A nanobody against an SRPBCC family protein

A lone phenylalanine, the only aromatic residue at the site, lies among leucines on this SRPBCC family protein from Myxococcia. The binder is a nanobody of 114 residues. All structures and binding effects described here are computed estimates that experiments would have to confirm.

Target: MEITISENFQVSADSIWNLLRDFGGLLKWNSGSIESVTVDGEGLGAVRTIGLPGGAILQEKLEAFDDSGRSFSYSFTGKLLLPFENYLATMTVIPTEEESCKVRWESTFDPGPLSEAQAKETIEGVYRSGLSDLRKAAEG

Starting nanobody: QVQLVESGGGLVQVGGSLRLSCVVSGSVDFILSVGWYRQAPGKRREMVADIQIFGGTNYAGSVKGRFTISRDNAKKTSYLQMNNVKPEDTGVYYCRLRSPDDYWGQGTQVTVSS

Here is the predicted structure of the unmutated complex.
């Protein structure tokens, strides 16, 4: 199944991309949902280990990085919190005007034992929460 | 067998505070969200607050800024801190745990008196 969420921002694409392009810098923008982050490795194949409220651990692996296109992709790795198969997510920053841009957060995956409605509600909730944090970090 | 047990309900004065707890017994493989719902007499059960698997929280507009949801995975417990309570907060509060299946507690009564 596929998920896509897009939101407009009143800051330049470079301002947003500078926050997103640092794979291990997640606390700079997503701090409302995340308690800690560490990174193992550099560049493609790097794994960020994310501490979540309540003690859960999420691990994400960098699968693609396009600095000039302001885009990166990641997968779930290690111990899975969700029973999704082949999860691949992409964040893209698209300039709209000099001081505005659109951020697109999209993914493809097999929802496993979850219904498509359960999976959609879960992933869209995560993306909207993360984009709300990004807005606070970039605009506020 | 998974069971959810609420506690902490009771009588509270307008403007007061109350903390609800929900303890999960048994094993659950995946938790999509943990939340609190409420039902006033003659009304539908409504979402009050939830906390998503990756830490995001949602609140009903009527409680935002007054209530706080949290959880402690080591204790298998979720909490609803209710501050500055109002008469419209009166009702039965249910804990909900979403996994591939839904689990509900039996409810705990909260009564706000003037």
């Amino acid at each position: 199944m596929e998920i896509t969420i897009s939101e407009n921002f009143q800051v330049s694409a470079d301002s947003i991309w500078n926050l997103l392009r640092d794979f291990g810098g997640l606390l700079k923008w997503n701090s409302g949902s995340i308690e800690s982050v560490t990174v193992d490795g550099e560049g493609l194949g790097a794994v960020r280990t994310i501490g979540l409220p309540g003690g859960a651990i999420l691990q994400e692996k960098l699968e693609a990085f396009d600095d000039s296109g302001r885009s990166f992709s990641y997968s779930f790795t290690g111990k899975l919190l969700l029973p999704f198969e082949n999860y691949l997510a992409t964040m893209t920053v698209i300039p709209t005007e000099e001081e505005s841009c659109k951020v697109r957060w999209e993914s493809t995956f097999d929802p496993g034992p979850l219904s498509e409605a359960q999976a959609k509600e879960t992933i869209e909730g995560v993306y909207r929460s993360g984009l709300s944090d990004l807005r606070k970090a970039a605009e506020g | 067998q998974v069971q959810l047990v609420e506690s902490g309900g009771g009588l509270v004065q307008v403007g007061g505070s109350l903390r609800l707890s929900c303890v999960v017994s048994g094993s659950v493989d995946f938790i999509l969200s943990v939340g609190w719902y409420r039902q006033a007499p003659g009304k539908r059960r409504e979402m009050v607050a939830d906390i998503q698997i990756f830490g995001g929280t949602n609140y009903a507009g009527s409680v935002k800024g007054r209530f706080t949801i949290s959880r402690d995975n080591a204790k298998k417990t979720s909490y609803l801190q209710m501050n500055n309570v109002k008469p419209e907060d009166t009702g039965v509060y249910y804990c909900r745990l979403r996994s591939p299946d839904d689990y509900w507690g039996q409810g705990t009564q909260v009564t706000v008196s003037s």

Numbering runs sequentially along each chain, without an antibody scheme. The target's phenylalanine is F76, which sits on a strand, as do L52 and L58. Loops supply L81, L82, P83 and L114, and the helical part of the site includes Q118, E121 and V126.

In the starting nanobody, F30 and L32 of CDR1 rest on the target's loops, while I53 and F54 of CDR2 meet its leucine cluster. Framework residue N73 hydrogen-bonds to target G54. In CDR3, R98 forms a salt bridge with target E121, and the backbones of S99 and P100 bond to target Q118. Each trial makes a substitution in the current lead, initially this starting design, and is compared with it.

The first trial is P100V in CDR3, where the proline's backbone hydrogen-bonds to target Q118. The variant ranks higher and becomes the current lead. Valine keeps that bond and also leans against target P113, so the gain probably comes from added nonpolar contact.

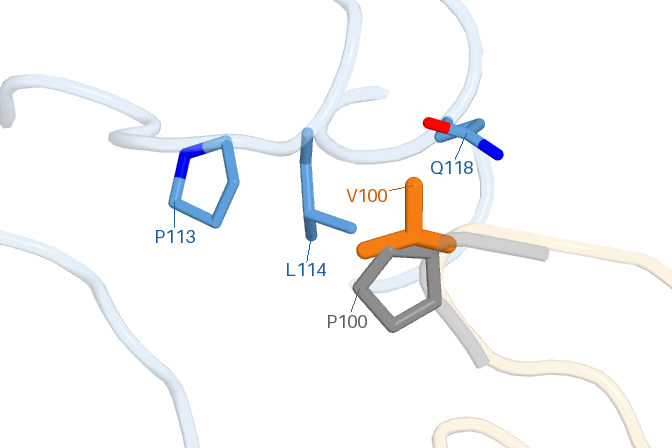
P100V near target P113, L114 and Q118, with the old side chain gray, the new one orange and target residues blue. These views use one predicted model apiece and draw its polar contacts as dashes; the discussion ignores those that don't recur across predictions.

I53L alters a CDR2 isoleucine that lies against target L81 and L82. It scores below the current lead. Leucine retains only L82, and binder F54 trades target F76 for L52. Moving the side chain's branch away from the backbone seems to spoil the local fit, although size and hydrophobicity are preserved.

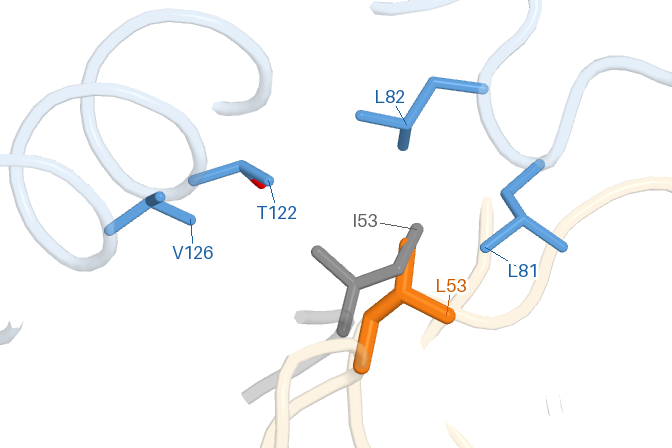
I53L with target L81, L82, T122 and V126.

G55R replaces a CDR2 glycine that only grazes target G32, S33 and P53. The substitution is predicted to be harmful. Arginine reaches target S129, but binder I53 loses target L82, and binder Q52 loses its contacts with the helix. Making room for a side chain here may displace the loop.

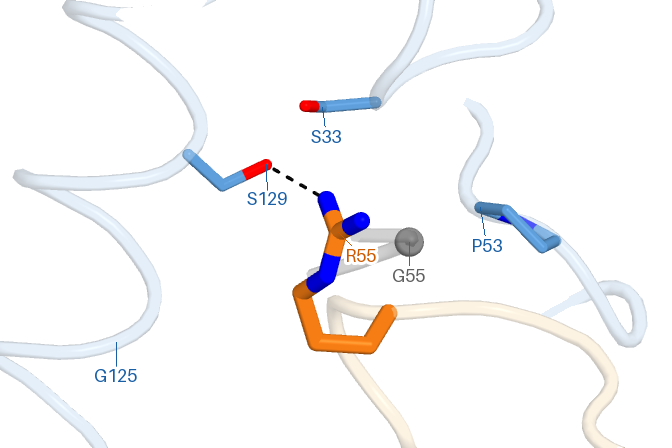
G55R with target S33, P53, G125 and S129.

In the current lead, binder Q52 touches target G125 and hydrogen-bonds to the backbone of V126. Q52R, at this CDR2 position, is predicted to be tolerated, ranking about level, and is not kept. Arginine finds no stable partner on the target, which suggests that the glutamine's contacts contribute little.

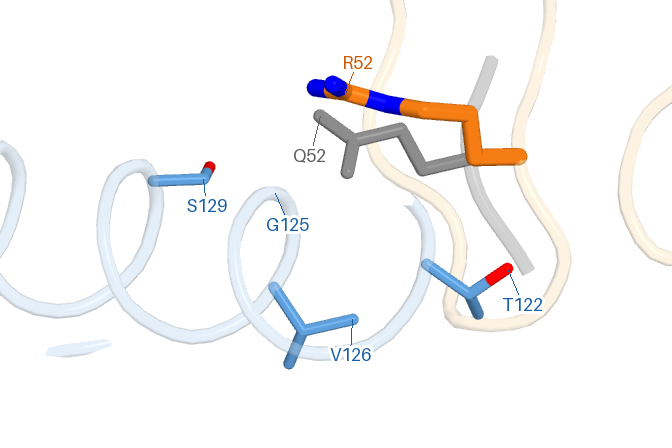
Q52R with target T122, G125, V126 and S129.

L32V shortens the CDR1 leucine that rests on target L114. This variant ranks lower. Valine still touches L114, but binder Q52 leaves the helix and binder N73 no longer sits snugly against target G54. A shorter side chain may preserve its own contact only by shifting the rest of the nanobody.

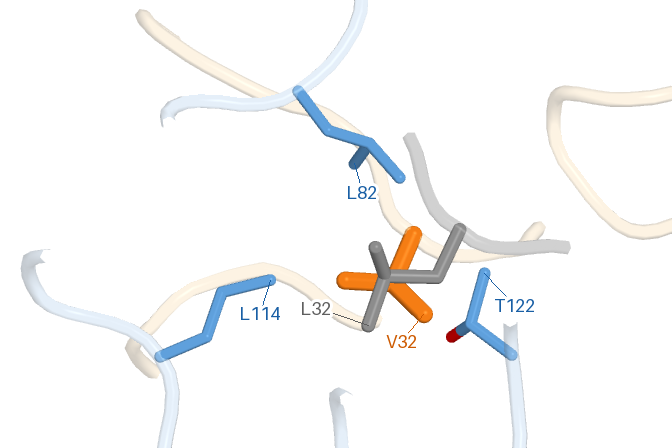
L32V with target L82, L114 and T122.

L32F puts an aromatic ring in place of the same leucine, the partner of target L114. It scores far below the current lead. No reliable binding arrangement emerges, so there are no new contacts to interpret. The rigid ring may be too bulky for the available space.

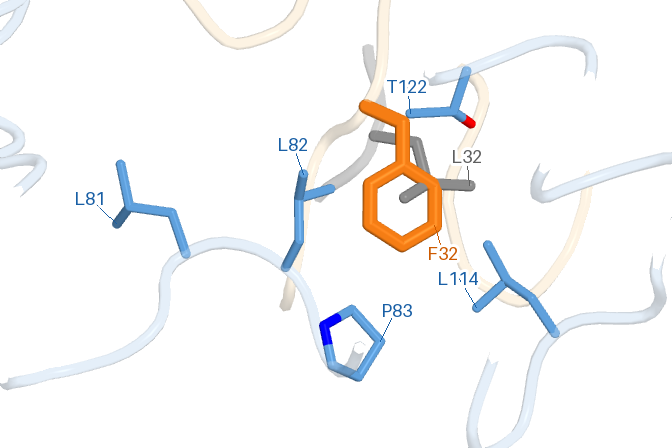
L32F with target L81, L82, P83, L114 and T122.

F54M changes the CDR2 phenylalanine that nestles among target L58, F76, L81, L82 and V126. The substitution is predicted to be harmless, with no clear gain, and the current lead stays. Methionine holds on to just L58 and V126. A large, flexible, nonpolar side chain apparently does enough here, so aromaticity may be dispensable.

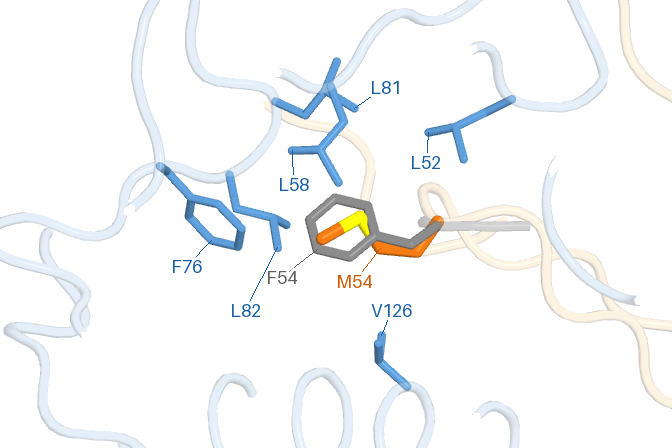
F54M with target L52, L58, F76, L81, L82 and V126.

G56Q gives a side chain to a CDR2 glycine that has only faint contact with target S33 and S129. It is predicted to be advantageous, and the current lead now carries P100V and G56Q. Glutamine lies against target V126 and S129, and binder F54 picks up target L52, while binder Q52 gives up its helix contacts. The new side chain likely covers helical surface that glycine could not reach.

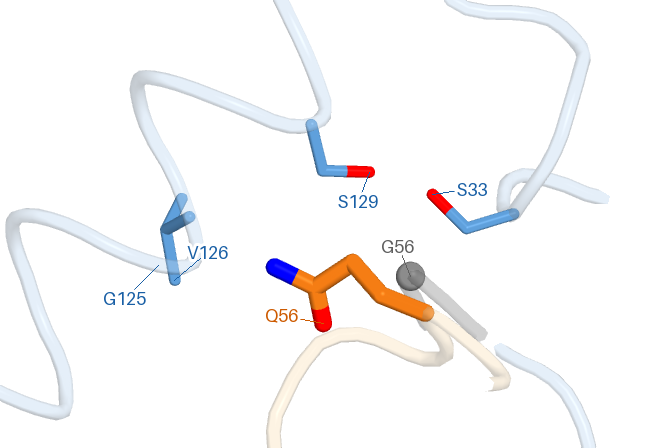
G56Q with target S33, G125, V126 and S129.

F54G removes the binder's ring from among target L52, L58, F76, L81, L82 and V126. The result ranks lower than the current lead. Glycine merely brushes target S33, L52 and V126, presumably leaving empty a hydrophobic pocket that either phenylalanine or methionine can occupy.

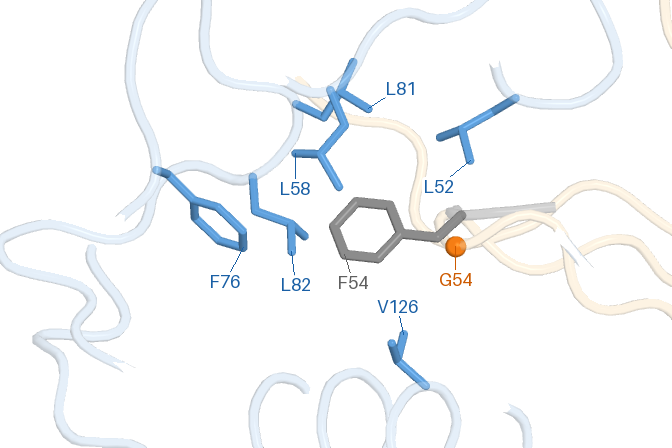
F54G with target L52, L58, F76, L81, L82 and V126.

With L32N, a polar amide replaces the CDR1 leucine that meets target L114. The change is predicted to be severely damaging. Asparagine makes only glancing contact with target L82 and T122, and binder F30 exchanges target L81 for L114. Although roughly similar to leucine in shape, asparagine is probably too polar for these greasy surroundings.

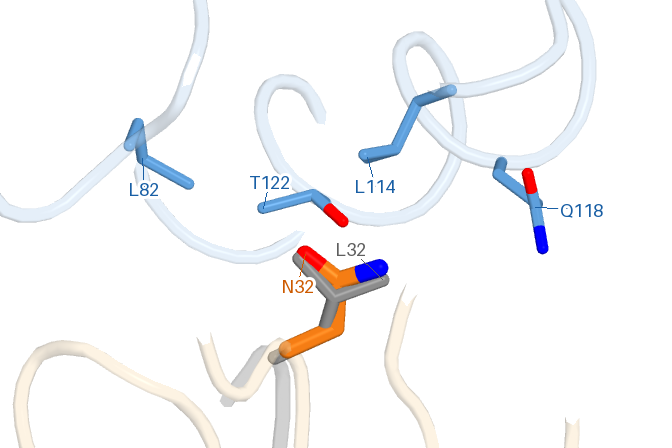
L32N with target L82, L114, Q118 and T122.

L32A trims that leucine, which normally reaches target L114, to a methyl group. The variant ranks far lower, and its placement on the target is uncertain. Since valine costs less than alanine, the position appears to need nonpolar bulk as well as an absence of polar groups.

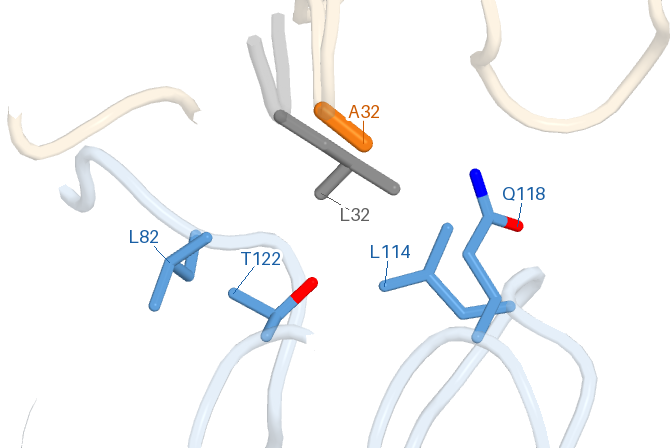
L32A with target L82, L114, Q118 and T122.

G55Q returns to the CDR2 glycine that now skims target S33 and P53. It scores far below the current lead. Glutamine presses on target P53 and hydrogen-bonds to its backbone, but binder F54 loses target F76. The new bond may come at the expense of the ring's seating, though the contacts do not explain so large a drop.

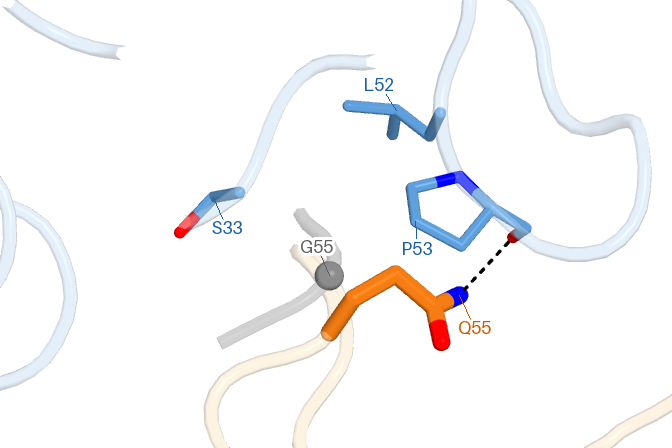
G55Q with target S33, L52 and P53.

G55L tries a hydrophobic side chain at the same glycine, beside target S33 and P53. This substitution is predicted to be damaging. Leucine contacts target L52 and P53, while binder F54 parts from target F76 and binder Q56 from target V126. Charged, polar and nonpolar replacements all disturb neighboring contacts, suggesting that the loop needs glycine's small size or backbone freedom.

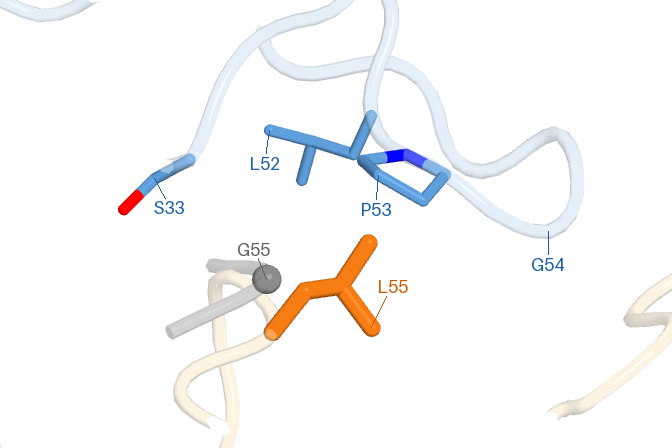
G55L with target S33, L52, P53 and G54.

L32H sets an imidazole ring where the binder's leucine touches target L114. It is predicted to be very harmful, and the nanobody cannot be placed with confidence. Histidine may combine the drawbacks of phenylalanine and asparagine, being both a rigid ring and polar.

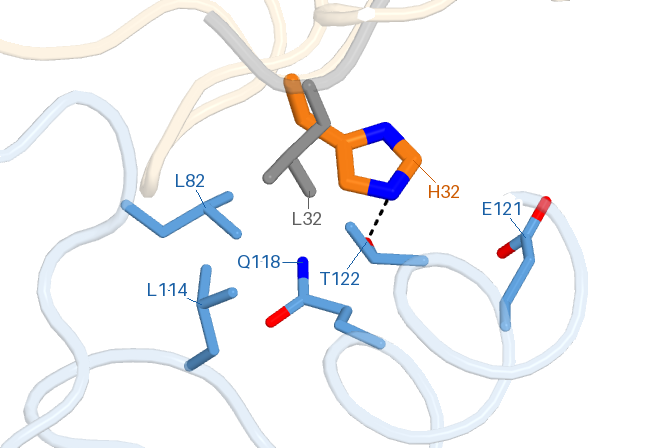
L32H with target L82, L114, Q118, E121 and T122.

I53V takes a methyl group off the CDR2 isoleucine next to target L81 and L82. It scores above the current lead and is carried forward with P100V and G56Q. Valine keeps both leucines, although binder F54 loses target L52. No added contact explains the gain. Valine shares isoleucine's branching at the beta carbon, which leucine lacks, and may offer that shape with less crowding.

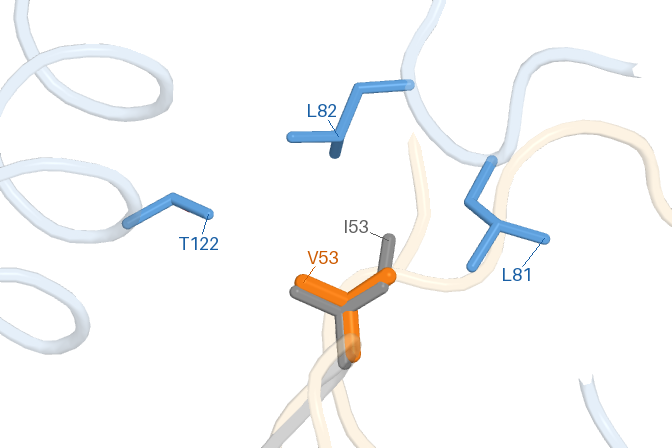
I53V with target L81, L82 and T122.

F54K introduces a positive charge where the binder's phenylalanine meets target L58, F76, L81, L82 and V126. The variant ranks far lower and yields no dependable model of the complex. Lysine is long and flexible like methionine, so the likely problem is the cost of burying its charge among nonpolar residues.

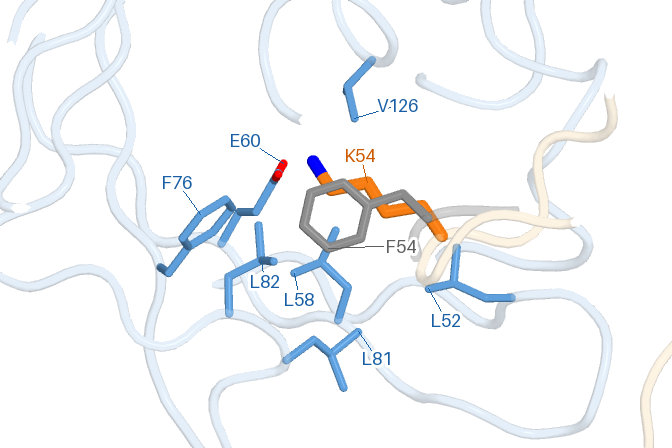
F54K, laid onto the earlier design's pose, with target L52, L58, E60, F76, L81, L82 and V126.

V100G strips away the CDR3 side chain that touches target P113, at a position whose backbone bonds to target Q118. Glycine scores below valine. Its backbone bond survives, but the P113 contact goes, binder S99 loses its own bond to Q118, and binder F30 slips from target L81 and L82 toward L114. Valine probably steadies the loop as well as adding contact.

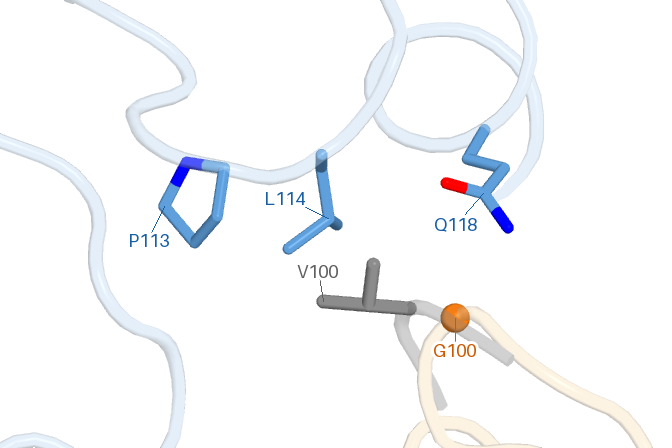
V100G with target P113, L114 and Q118.

F54Y adds a hydroxyl to the binder ring surrounded by target L58, F76, L81, L82 and V126. It ranks lower, leaving the current lead in place. Tyrosine keeps all those neighbors, adds target L52 and forms a backbone hydrogen bond with target S33. The contacts therefore do not account for the loss, but the pocket may be a poor home for a polar hydroxyl.

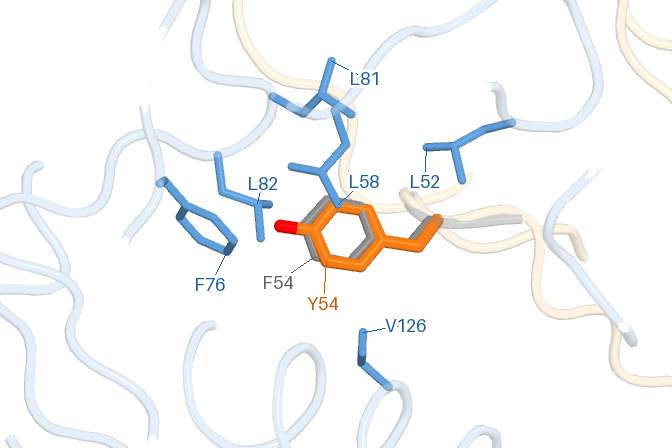
F54Y with target L52, L58, F76, L81, L82 and V126.

The best design overall combines I53V, G56Q and P100V. It ranks far higher than the starting nanobody, and its interface is predicted with confidence.

Final nanobody: QVQLVESGGGLVQVGGSLRLSCVVSGSVDFILSVGWYRQAPGKRREMVADIQVFGQTNYAGSVKGRFTISRDNAKKTSYLQMNNVKPEDTGVYYCRLRSVDDYWGQGTQVTVSS

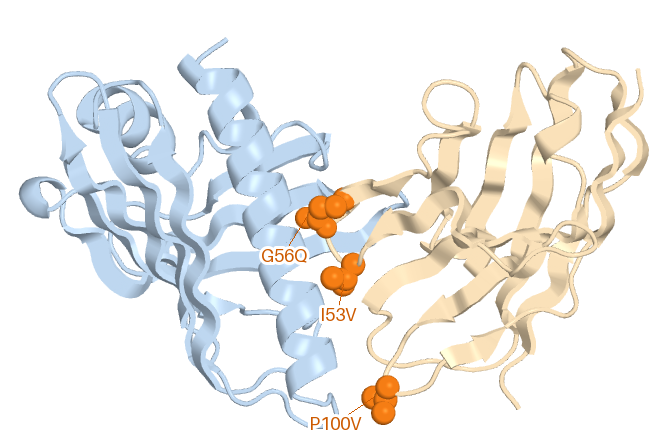
The whole final complex, with the target pale blue, the binder pale orange and the side chains that differ from the start as orange spheres.

For this target, the predictions favor a nonpolar core of well-matched shapes. Binder position 54 wants a large hydrophobic side chain, phenylalanine or methionine, in the pocket around target L58, F76 and V126. Binder position 32 is best served by leucine against target L114, and position 53 by a small beta-branched valine against target L81 and L82. At the edges, the models favor glutamine at binder position 56, along target V126 and S129, and valine at position 100, beside target P113. Binder F30, N73, R98 and S99 supply further packing, hydrogen bonds and the salt bridge to target E121, although their importance is untested.

The predictions argue against charge, a hydroxyl or an empty space at binder position 54, against smaller, polar or aromatic residues at 32, against leucine at 53 and against glycine at 100. They also favor leaving binder G55 alone, since each side chain tried there gains contacts of its own while costing its neighbors theirs.